Substitutions in a nanobody designed against an antibiotic biosynthesis monooxygenase

The starting design is a 122-residue nanobody (VHH), modelled against a helical stretch and a strand of an antibiotic biosynthesis monooxygenase from Alphaproteobacteria. Every structure and change in binding described here is computed, not measured.

Target sequence: MTLKIIVMIETKPGQRAACVEALKRLFDRLSVNPDSLNTKVLLGVDDTGVALVEEWNMTPDAFGRFMANDPAYATFEIEAGAMIAARHVLLSAGEPTWQHQG

Starting design: QVQLVETGGGLVQAGGSLRLSCAASGNISSIMMMGWYRQAPGKQRELVAAILQGGVAAYADSVQGRFTISRDNAKNAVYLQMNSLTPEDTAVYFCNALRWDRGRFYTMKDYWGQGTQVTVSS

Backbone model:
């Protein structure tokens, strides 16, 4: 079972490029964990939006404990926390309810 | 909802020390990280010290080696020990908590204290 995580970040004006560089460093640090399966960083069509699409081989509870204990997240917040105006997270565990192959 | 109450700010001579305290109350079980931001006049707010729920700490380069963040899990409090202070450390210091809020969707939200003034005179 994979955990899907969708993160939507709104950065402060003019801060998106620096925030994306910090996100790349975060996921470079996290990628040594074999339970980190897939991560995409997407730019919104506006000037401040960033989306993350992540897959992890963890339960939601295990991911919560991982995030609370891994220094990569503290380092990210030092680097980029002040650049972020808002963030929202959707966690989904289990198989897709519906999927269309195109 | 999380309430954050800060104490310990004030006026100190250069080279001196201060200890800031922040007590968290309310729905605190999902706090992932607490930290201290500061904002000097005309400057952007910056995170200078952070501590994860599990106890791992990180610091901005400008305070590394001089500031220490710690937490008391029994009291749900974090502390910032600030040593070797210089006038450049003058700012309003804000306690921050990053919390995993659960509603219709999971949300990661920042919560803020009122701020406490730290003034370092030369």
């Amino acid at each position: 079972m994979t955990l899907k995580i969708i993160v939507m970040i709104e950065t402060k004006p003019g801060q998106r490029a620096a925030c994306v560089e910090a996100l790349k460093r975060l996921f470079d640090r996290l990628s040594v964990n074999p339970d980190s399966l897939n991560t995409k960083v997407l730019l919104g069509v506006d000037d401040t939006g960033v989306a993350l699409v992540e897959e992890w081989n963890m339960t939601p509870d295990a991911f919560g404990r991982f995030m609370a204990n891994d220094p990569a997240y503290a380092t990210f917040e030092i680097e980029a926390g002040a650049m972020i105006a808002a963030r929202h997270v959707l966690l989904s565990a289990g198989e897709p309810t519906w999927q269309h192959q195109g | 909802q999380v309430q954050l109450v800060e104490t310990g700010g004030g006026l100190v001579q250069a080279g001196g020390s201060l200890r800031l305290s922040c007590a968290a109350s309310g729905n605190i079980s999902s706090i992932m990280m607490m930290g201290w931001y500061r904002q000097a006049p005309g400057k952007q707010r910056e995170l200078v010290a952070a501590i994860l729920q599990g106890g791992v700490a990180a610091y901005a380069d400008s305070v590394q080696g001089r500031f220490t963040i710690s937490r008391d899990n029994a009291k749900n409090a974090v502390y910032l020990q600030m040593n070797s202070l210089t006038p450049e450390d003058t700012a309003v210091y804000f306690c921050n908590a990053l919390r995993w809020d659960r509603g219709r969707f999971y949300t990661m939200k920042d919560y803020w204290g009122q701020g406490t003034q730290v003034t370092v005179s030369s």

Numbering runs sequentially along each chain and follows no antibody scheme. The binder's CDR1, CDR2 and framework residues Y37 and L47 cover the mostly helical target surface from M67 to A82. CDR3 reaches the strand, where binder Y106 forms a backbone hydrogen bond with target V89 and binder D110 a salt bridge with target R87. Each variant is made from and compared with the baseline, the best design so far.

(1) T107->E and M108->L alter CDR3, where T107 grazes target R87, H88 and V89, and M108 rests on target M67. The variant's predicted affinity comes out ahead of the starting design's, and it becomes the baseline. E107 lies against target H88, while L108 packs against target R87 and forms a backbone hydrogen bond with it. Closer pairing with the strand may explain the gain, though this variant cannot separate the substitutions.

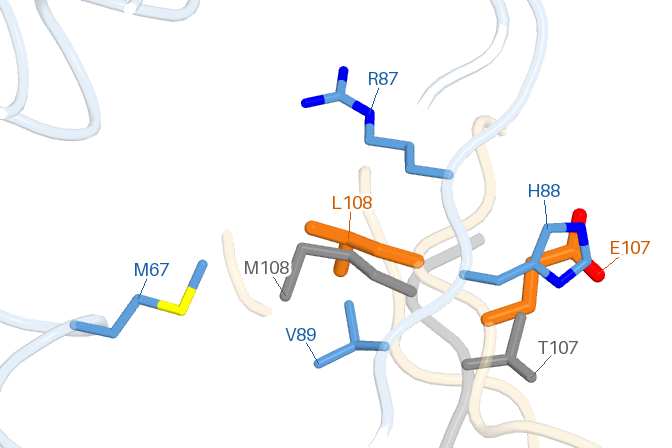
T107->E and M108->L, with old side chains in gray, new ones in orange, and target M67, R87, H88 and V89 in blue. Only one of the repeated predictions is pictured each time, with dashes for its possible hydrogen bonds; the text counts only contacts that most of the models share.

(2) L98->V shortens a CDR3 side chain that contacts target E77 and R87. Swapping in valine is predicted to leave a much weaker binder. V98 makes no lasting target contact, and a new salt bridge between binder R102 and target D61 does not compensate. Leucine's reach is probably needed to span helix and strand.

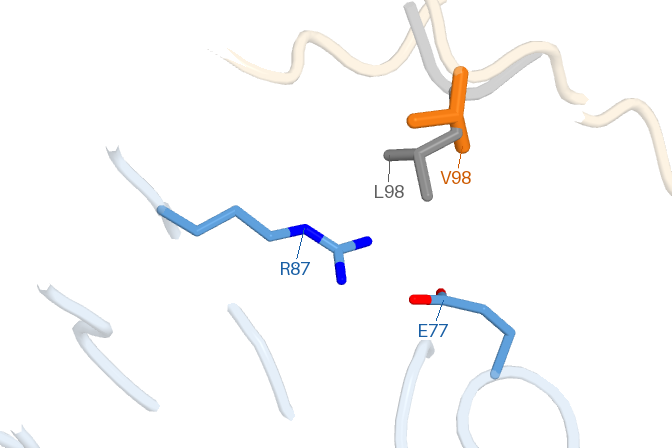
L98->V beside target E77 and R87.

(3) L108->N replaces the leucine lying along target R87 with a polar residue of similar size. Engagement with the target is expected to fade. Both the packing and the backbone bond disappear, and binder L98 loses target E77, suggesting that a nonpolar side chain helps hold this part of CDR3 in place.

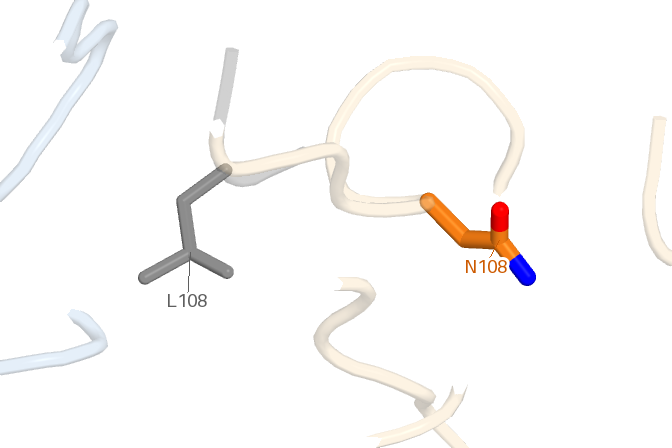
L108->N, with the old binder laid onto the new pose.

(4) M33->V and Q53->Y change a CDR1 residue touching target E77 and a CDR2 residue touching target A68. In this variant, predicted binding is greatly diminished. V33 still meets target E77, but Y53 only brushes target A68; binder A50 gains target I78, and binder L98 loses target E77. Neither substitution can be blamed alone.

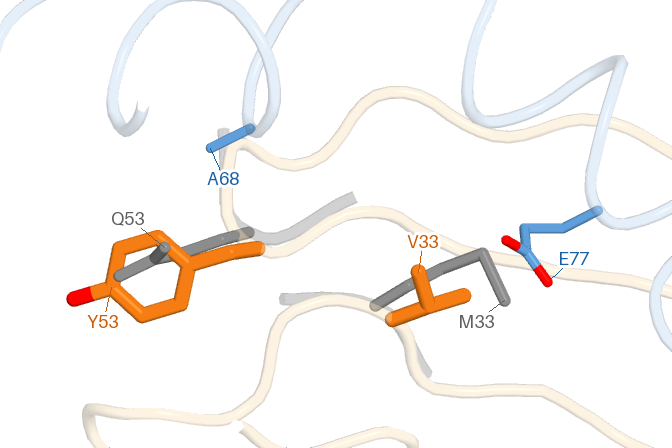
M33->V and Q53->Y with target A68 and E77.

(5) F105->I replaces a CDR3 ring that only skims target H88 and V89. Set against the baseline, the computed affinity comes out about even, and F105 stays. I105 settles against target H88, a contact that apparently adds little.

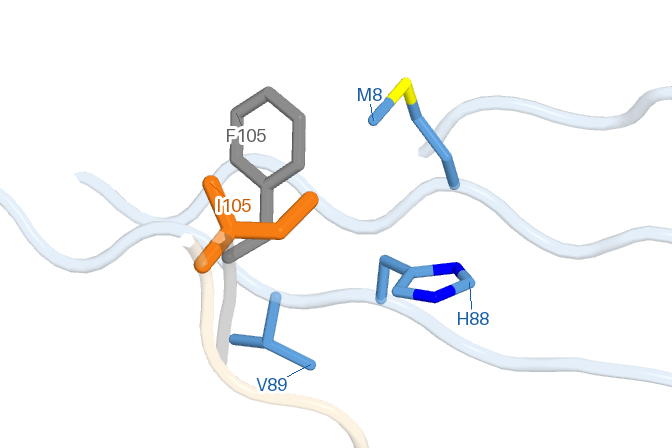
F105->I with target M8, H88 and V89.

(6) Y106->V changes the residue whose backbone pairs with target V89. The swap is predicted to leave a roughly equal binder and is not kept. The hydrogen bond persists, and binder F105 now contacts target L91. Because the bond uses main-chain atoms, the tyrosine ring appears dispensable.

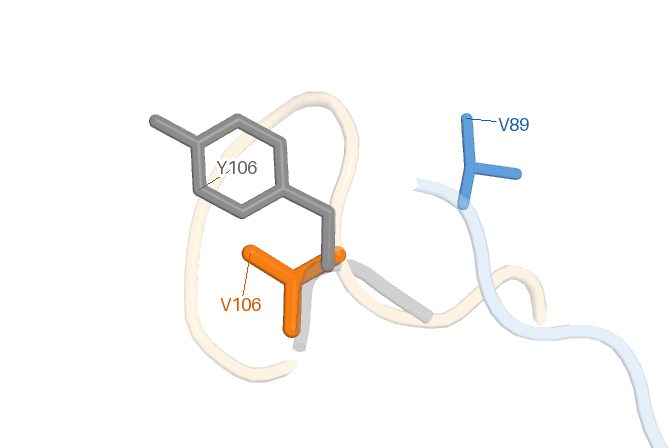
Y106->V beside target V89.

(7) Y59->R alters a CDR2 residue in marginal contact with target I78, and L98->I reshapes the leucine between target E77 and R87. Modelled engagement fades sharply. R59 remains peripheral, while I98 keeps target E77 but loses R87; binder L108 gains target V89. As with valine, branching near the backbone may fit position 98 poorly, although the new arginine could also contribute.

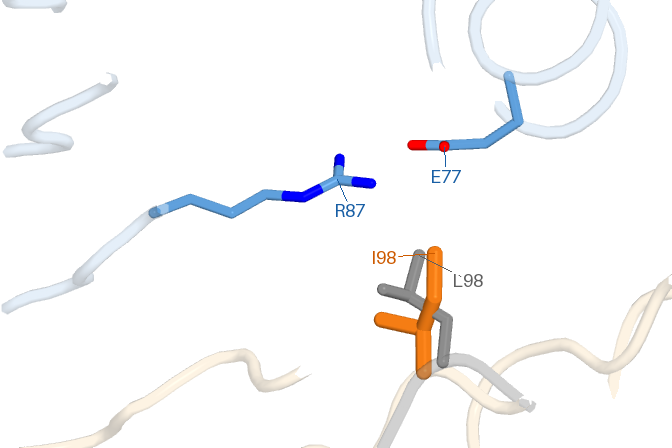
L98->I beside target E77 and R87.

(8) D110->Q removes the charge from a CDR3 residue that, in the baseline, only grazes target R87. Predicted target binding is diminished. Q110 makes glancing contact with target G81 and R87. The aspartate may attract the arginine even without a steady salt bridge, which a neutral amide would do poorly.

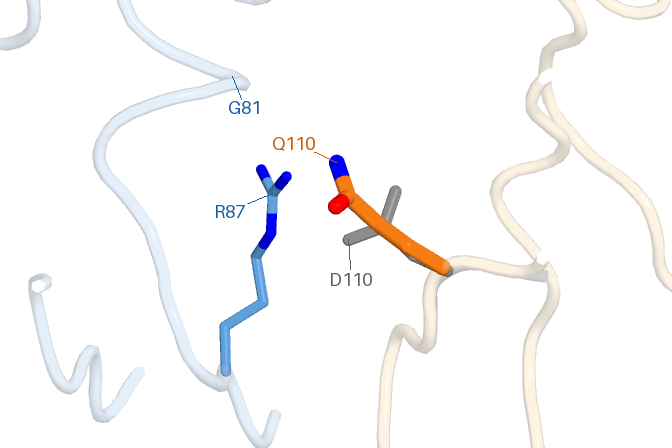
D110->Q with target G81 and R87.

(9) L52->V trims a CDR2 leucine seated among target A68, N69 and A74. The variant's predicted affinity comes out far behind the baseline. V52 retains only target N69, although binder M33 gains target A74 and binder Q53 forms a backbone bond with target A68. Valine seems too short to fill the space over these small alanines.

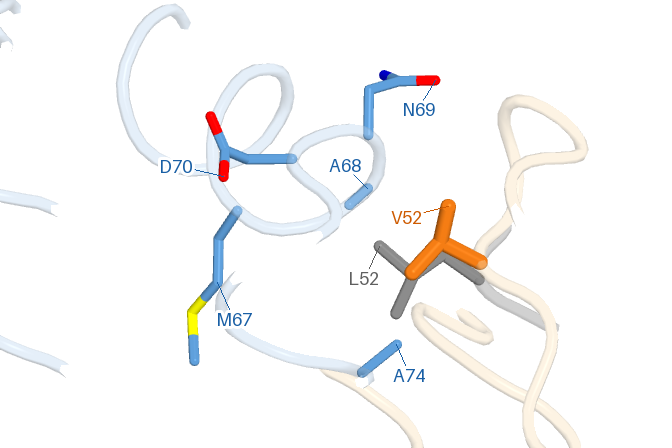
L52->V with target M67, A68, N69, D70 and A74.

(10) L52->D puts a carboxylate in place of the same leucine, against target A68, N69 and A74. Swapping in aspartate is expected to leave a far weaker binder. The complex cannot be modelled with confidence, so new contacts are unknown. Burying a charge against alanines would plausibly be costly.

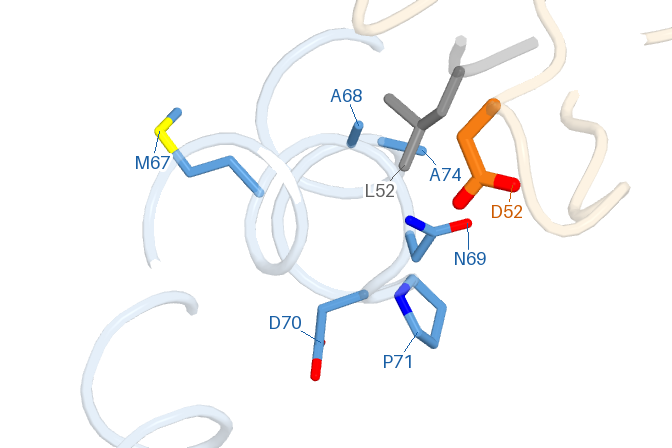
L52->D with target residues including A68, N69, D70 and A74.

(11) E107->T and L108->D replace the residues lying against target H88 and R87, respectively. Predicted engagement falls steeply. Neither new residue holds a target contact, and binder Y37 leaves target A82. Binder W100 gains target L91, and binder F105 gains target M67 and R87. The loss of strand contacts resembles that with L108->N, but either substitution may contribute.

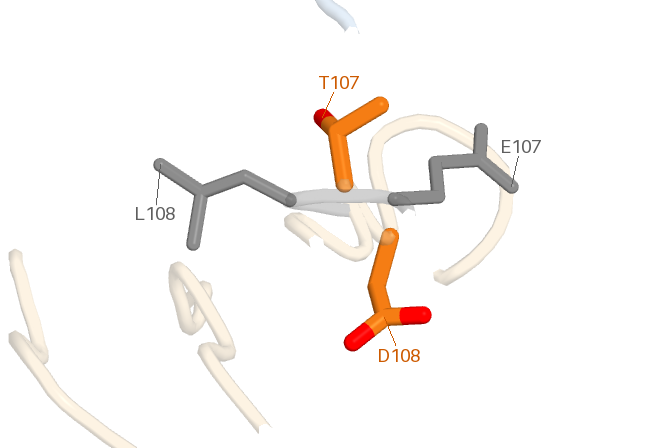
E107->T and L108->D, with the old binder laid onto the new pose.

(12) M32->V shortens a CDR1 side chain resting on target M67. Computed binding is essentially preserved, and the baseline stands. V32 hardly reaches target M67, and binder L98 loses target E77, so the methionine's packing seems to contribute little.

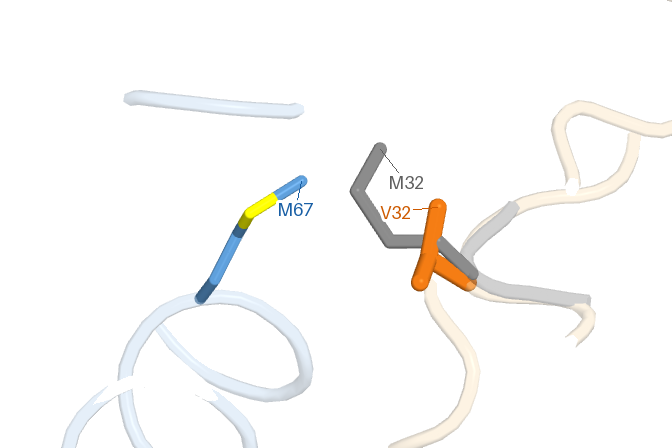
M32->V beside target M67.

(13) L98->R introduces a long, positive side chain where leucine contacts target E77 and R87. The predicted affinity comes out far behind. No reliable pose emerges; crowding and repulsion from target R87 may outweigh any attraction to target E77.

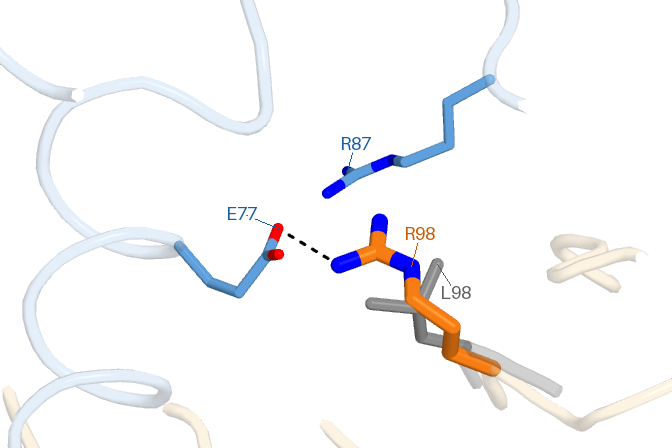
L98->R beside target E77 and R87.

(14) Q53->S places a small polar residue where glutamine leans on target A68. Swapping in serine is predicted to give a stronger binder, which becomes the baseline. S53 only brushes target A68, so contacts do not explain the gain. A short side chain may simply be easier to accommodate here.

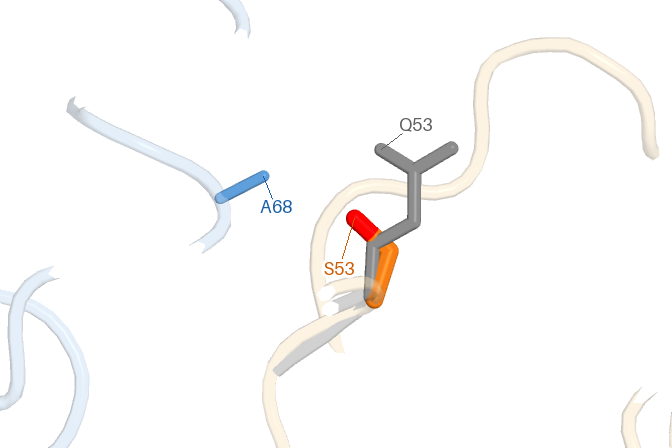
Q53->S beside target A68.

(15) L108->M restores the original methionine where leucine packs and pairs with target R87. Engagement is expected to weaken. M108 keeps those contacts and adds target V89, but binder L98 loses target E77. With E107 unchanged, the comparison isolates a preference for leucine, perhaps because it is less flexible and seats the loop better.

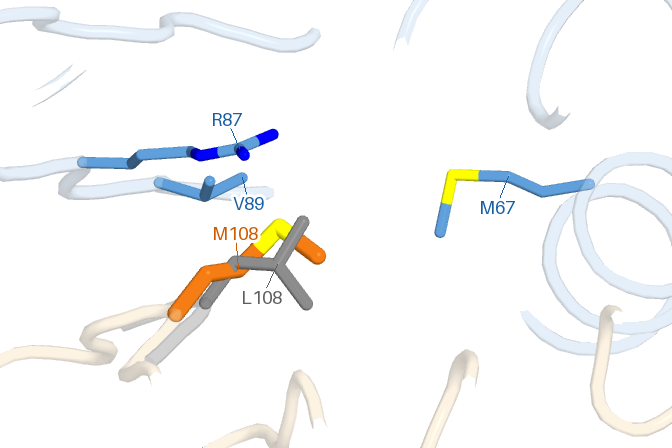
L108->M with target M67, R87 and V89.

(16) M33->Y enlarges the residue against target E77, and E107->A truncates the one against target H88. Predicted binding is severely diminished. The binder has no dependable placement, so a clash from the ring and loss of the glutamate's contact cannot be told apart.

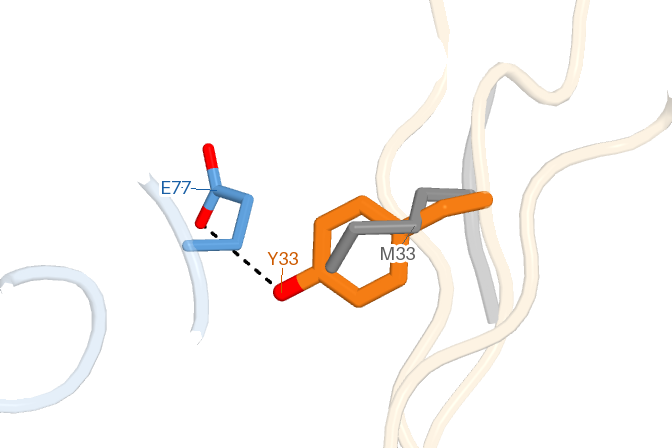
M33->Y beside target E77.

(17) V56->A shrinks a CDR2 side chain touching target N69 and P71. The computed affinity comes out about level, and V56 is retained. A56 still meets target P71, suggesting that its contact with target N69 is expendable.

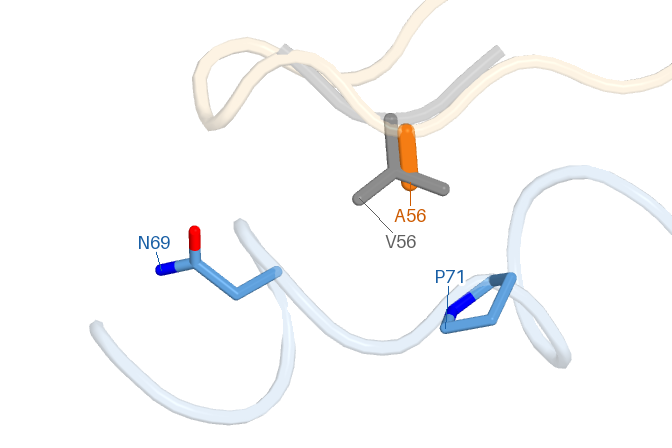
V56->A with target N69 and P71.

(18) M32->Y introduces an aromatic ring where methionine rests on target M67. The swap is predicted to leave a stronger binder and is carried forward. Y32 packs against target M67 and A68 and hydrogen-bonds to the backbone of target M67. Its broad ring and hydroxyl probably supply what neither methionine nor valine can.

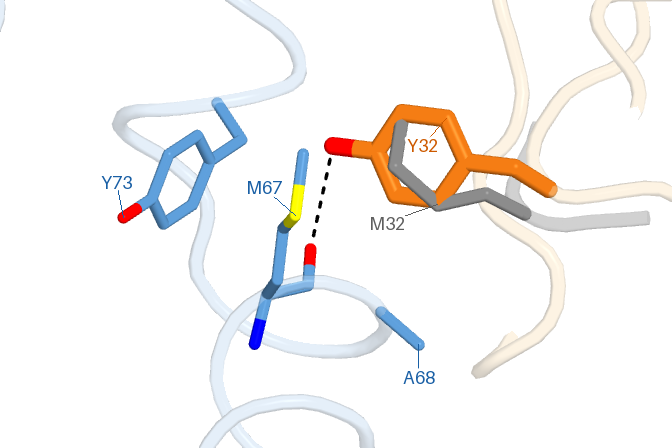
M32->Y with target M67, A68 and Y73.

The best design overall carries M32->Y, Q53->S, T107->E and M108->L. It is predicted to bind far better than the starting design, and its interface is modelled with confidence.

Final design: QVQLVETGGGLVQAGGSLRLSCAASGNISSIYMMGWYRQAPGKQRELVAAILSGGVAAYADSVQGRFTISRDNAKNAVYLQMNSLTPEDTAVYFCNALRWDRGRFYELKDYWGQGTQVTVSS

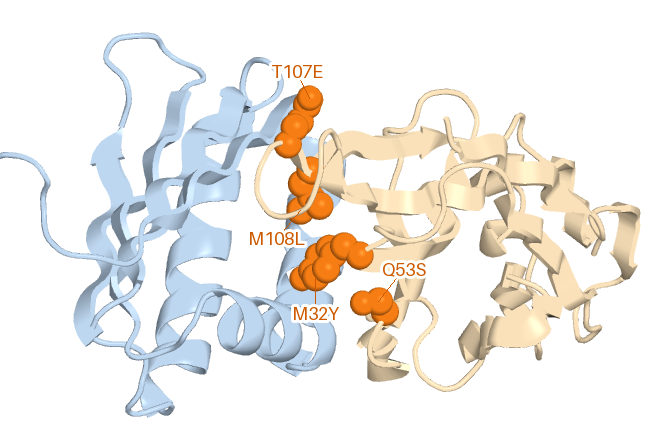
The final complex, with the target in pale blue, the binder in pale orange and side chains that differ from the start as orange spheres.

The predictions favor a binder that covers the target's helical surface while pairing with its strand. On the helical side, they favor tyrosine at binder position 32, leucine at 52 and a small serine at 53. Binder M33, Y37, L47 and A58 add packing, and binder G54 a backbone bond, though none is tested alone. Along the strand, binder positions 106 and 108 bond to the backbone of target V89 and R87, with leucine preferred at 108 and binder W100 and E107 packing alongside. Leucine at binder position 98 and aspartate at 110 are also favored, although neither is a steady contact in the final model.

Binder positions 56, 105 and 106 tolerate the smaller nonpolar residues tried. The predictions disfavor shortening or charging binder L52 and L98, placing a polar residue at 108, and neutralizing D110. They also suggest caution at binder M33, since both variants that replace it, each with another substitution, fare much worse.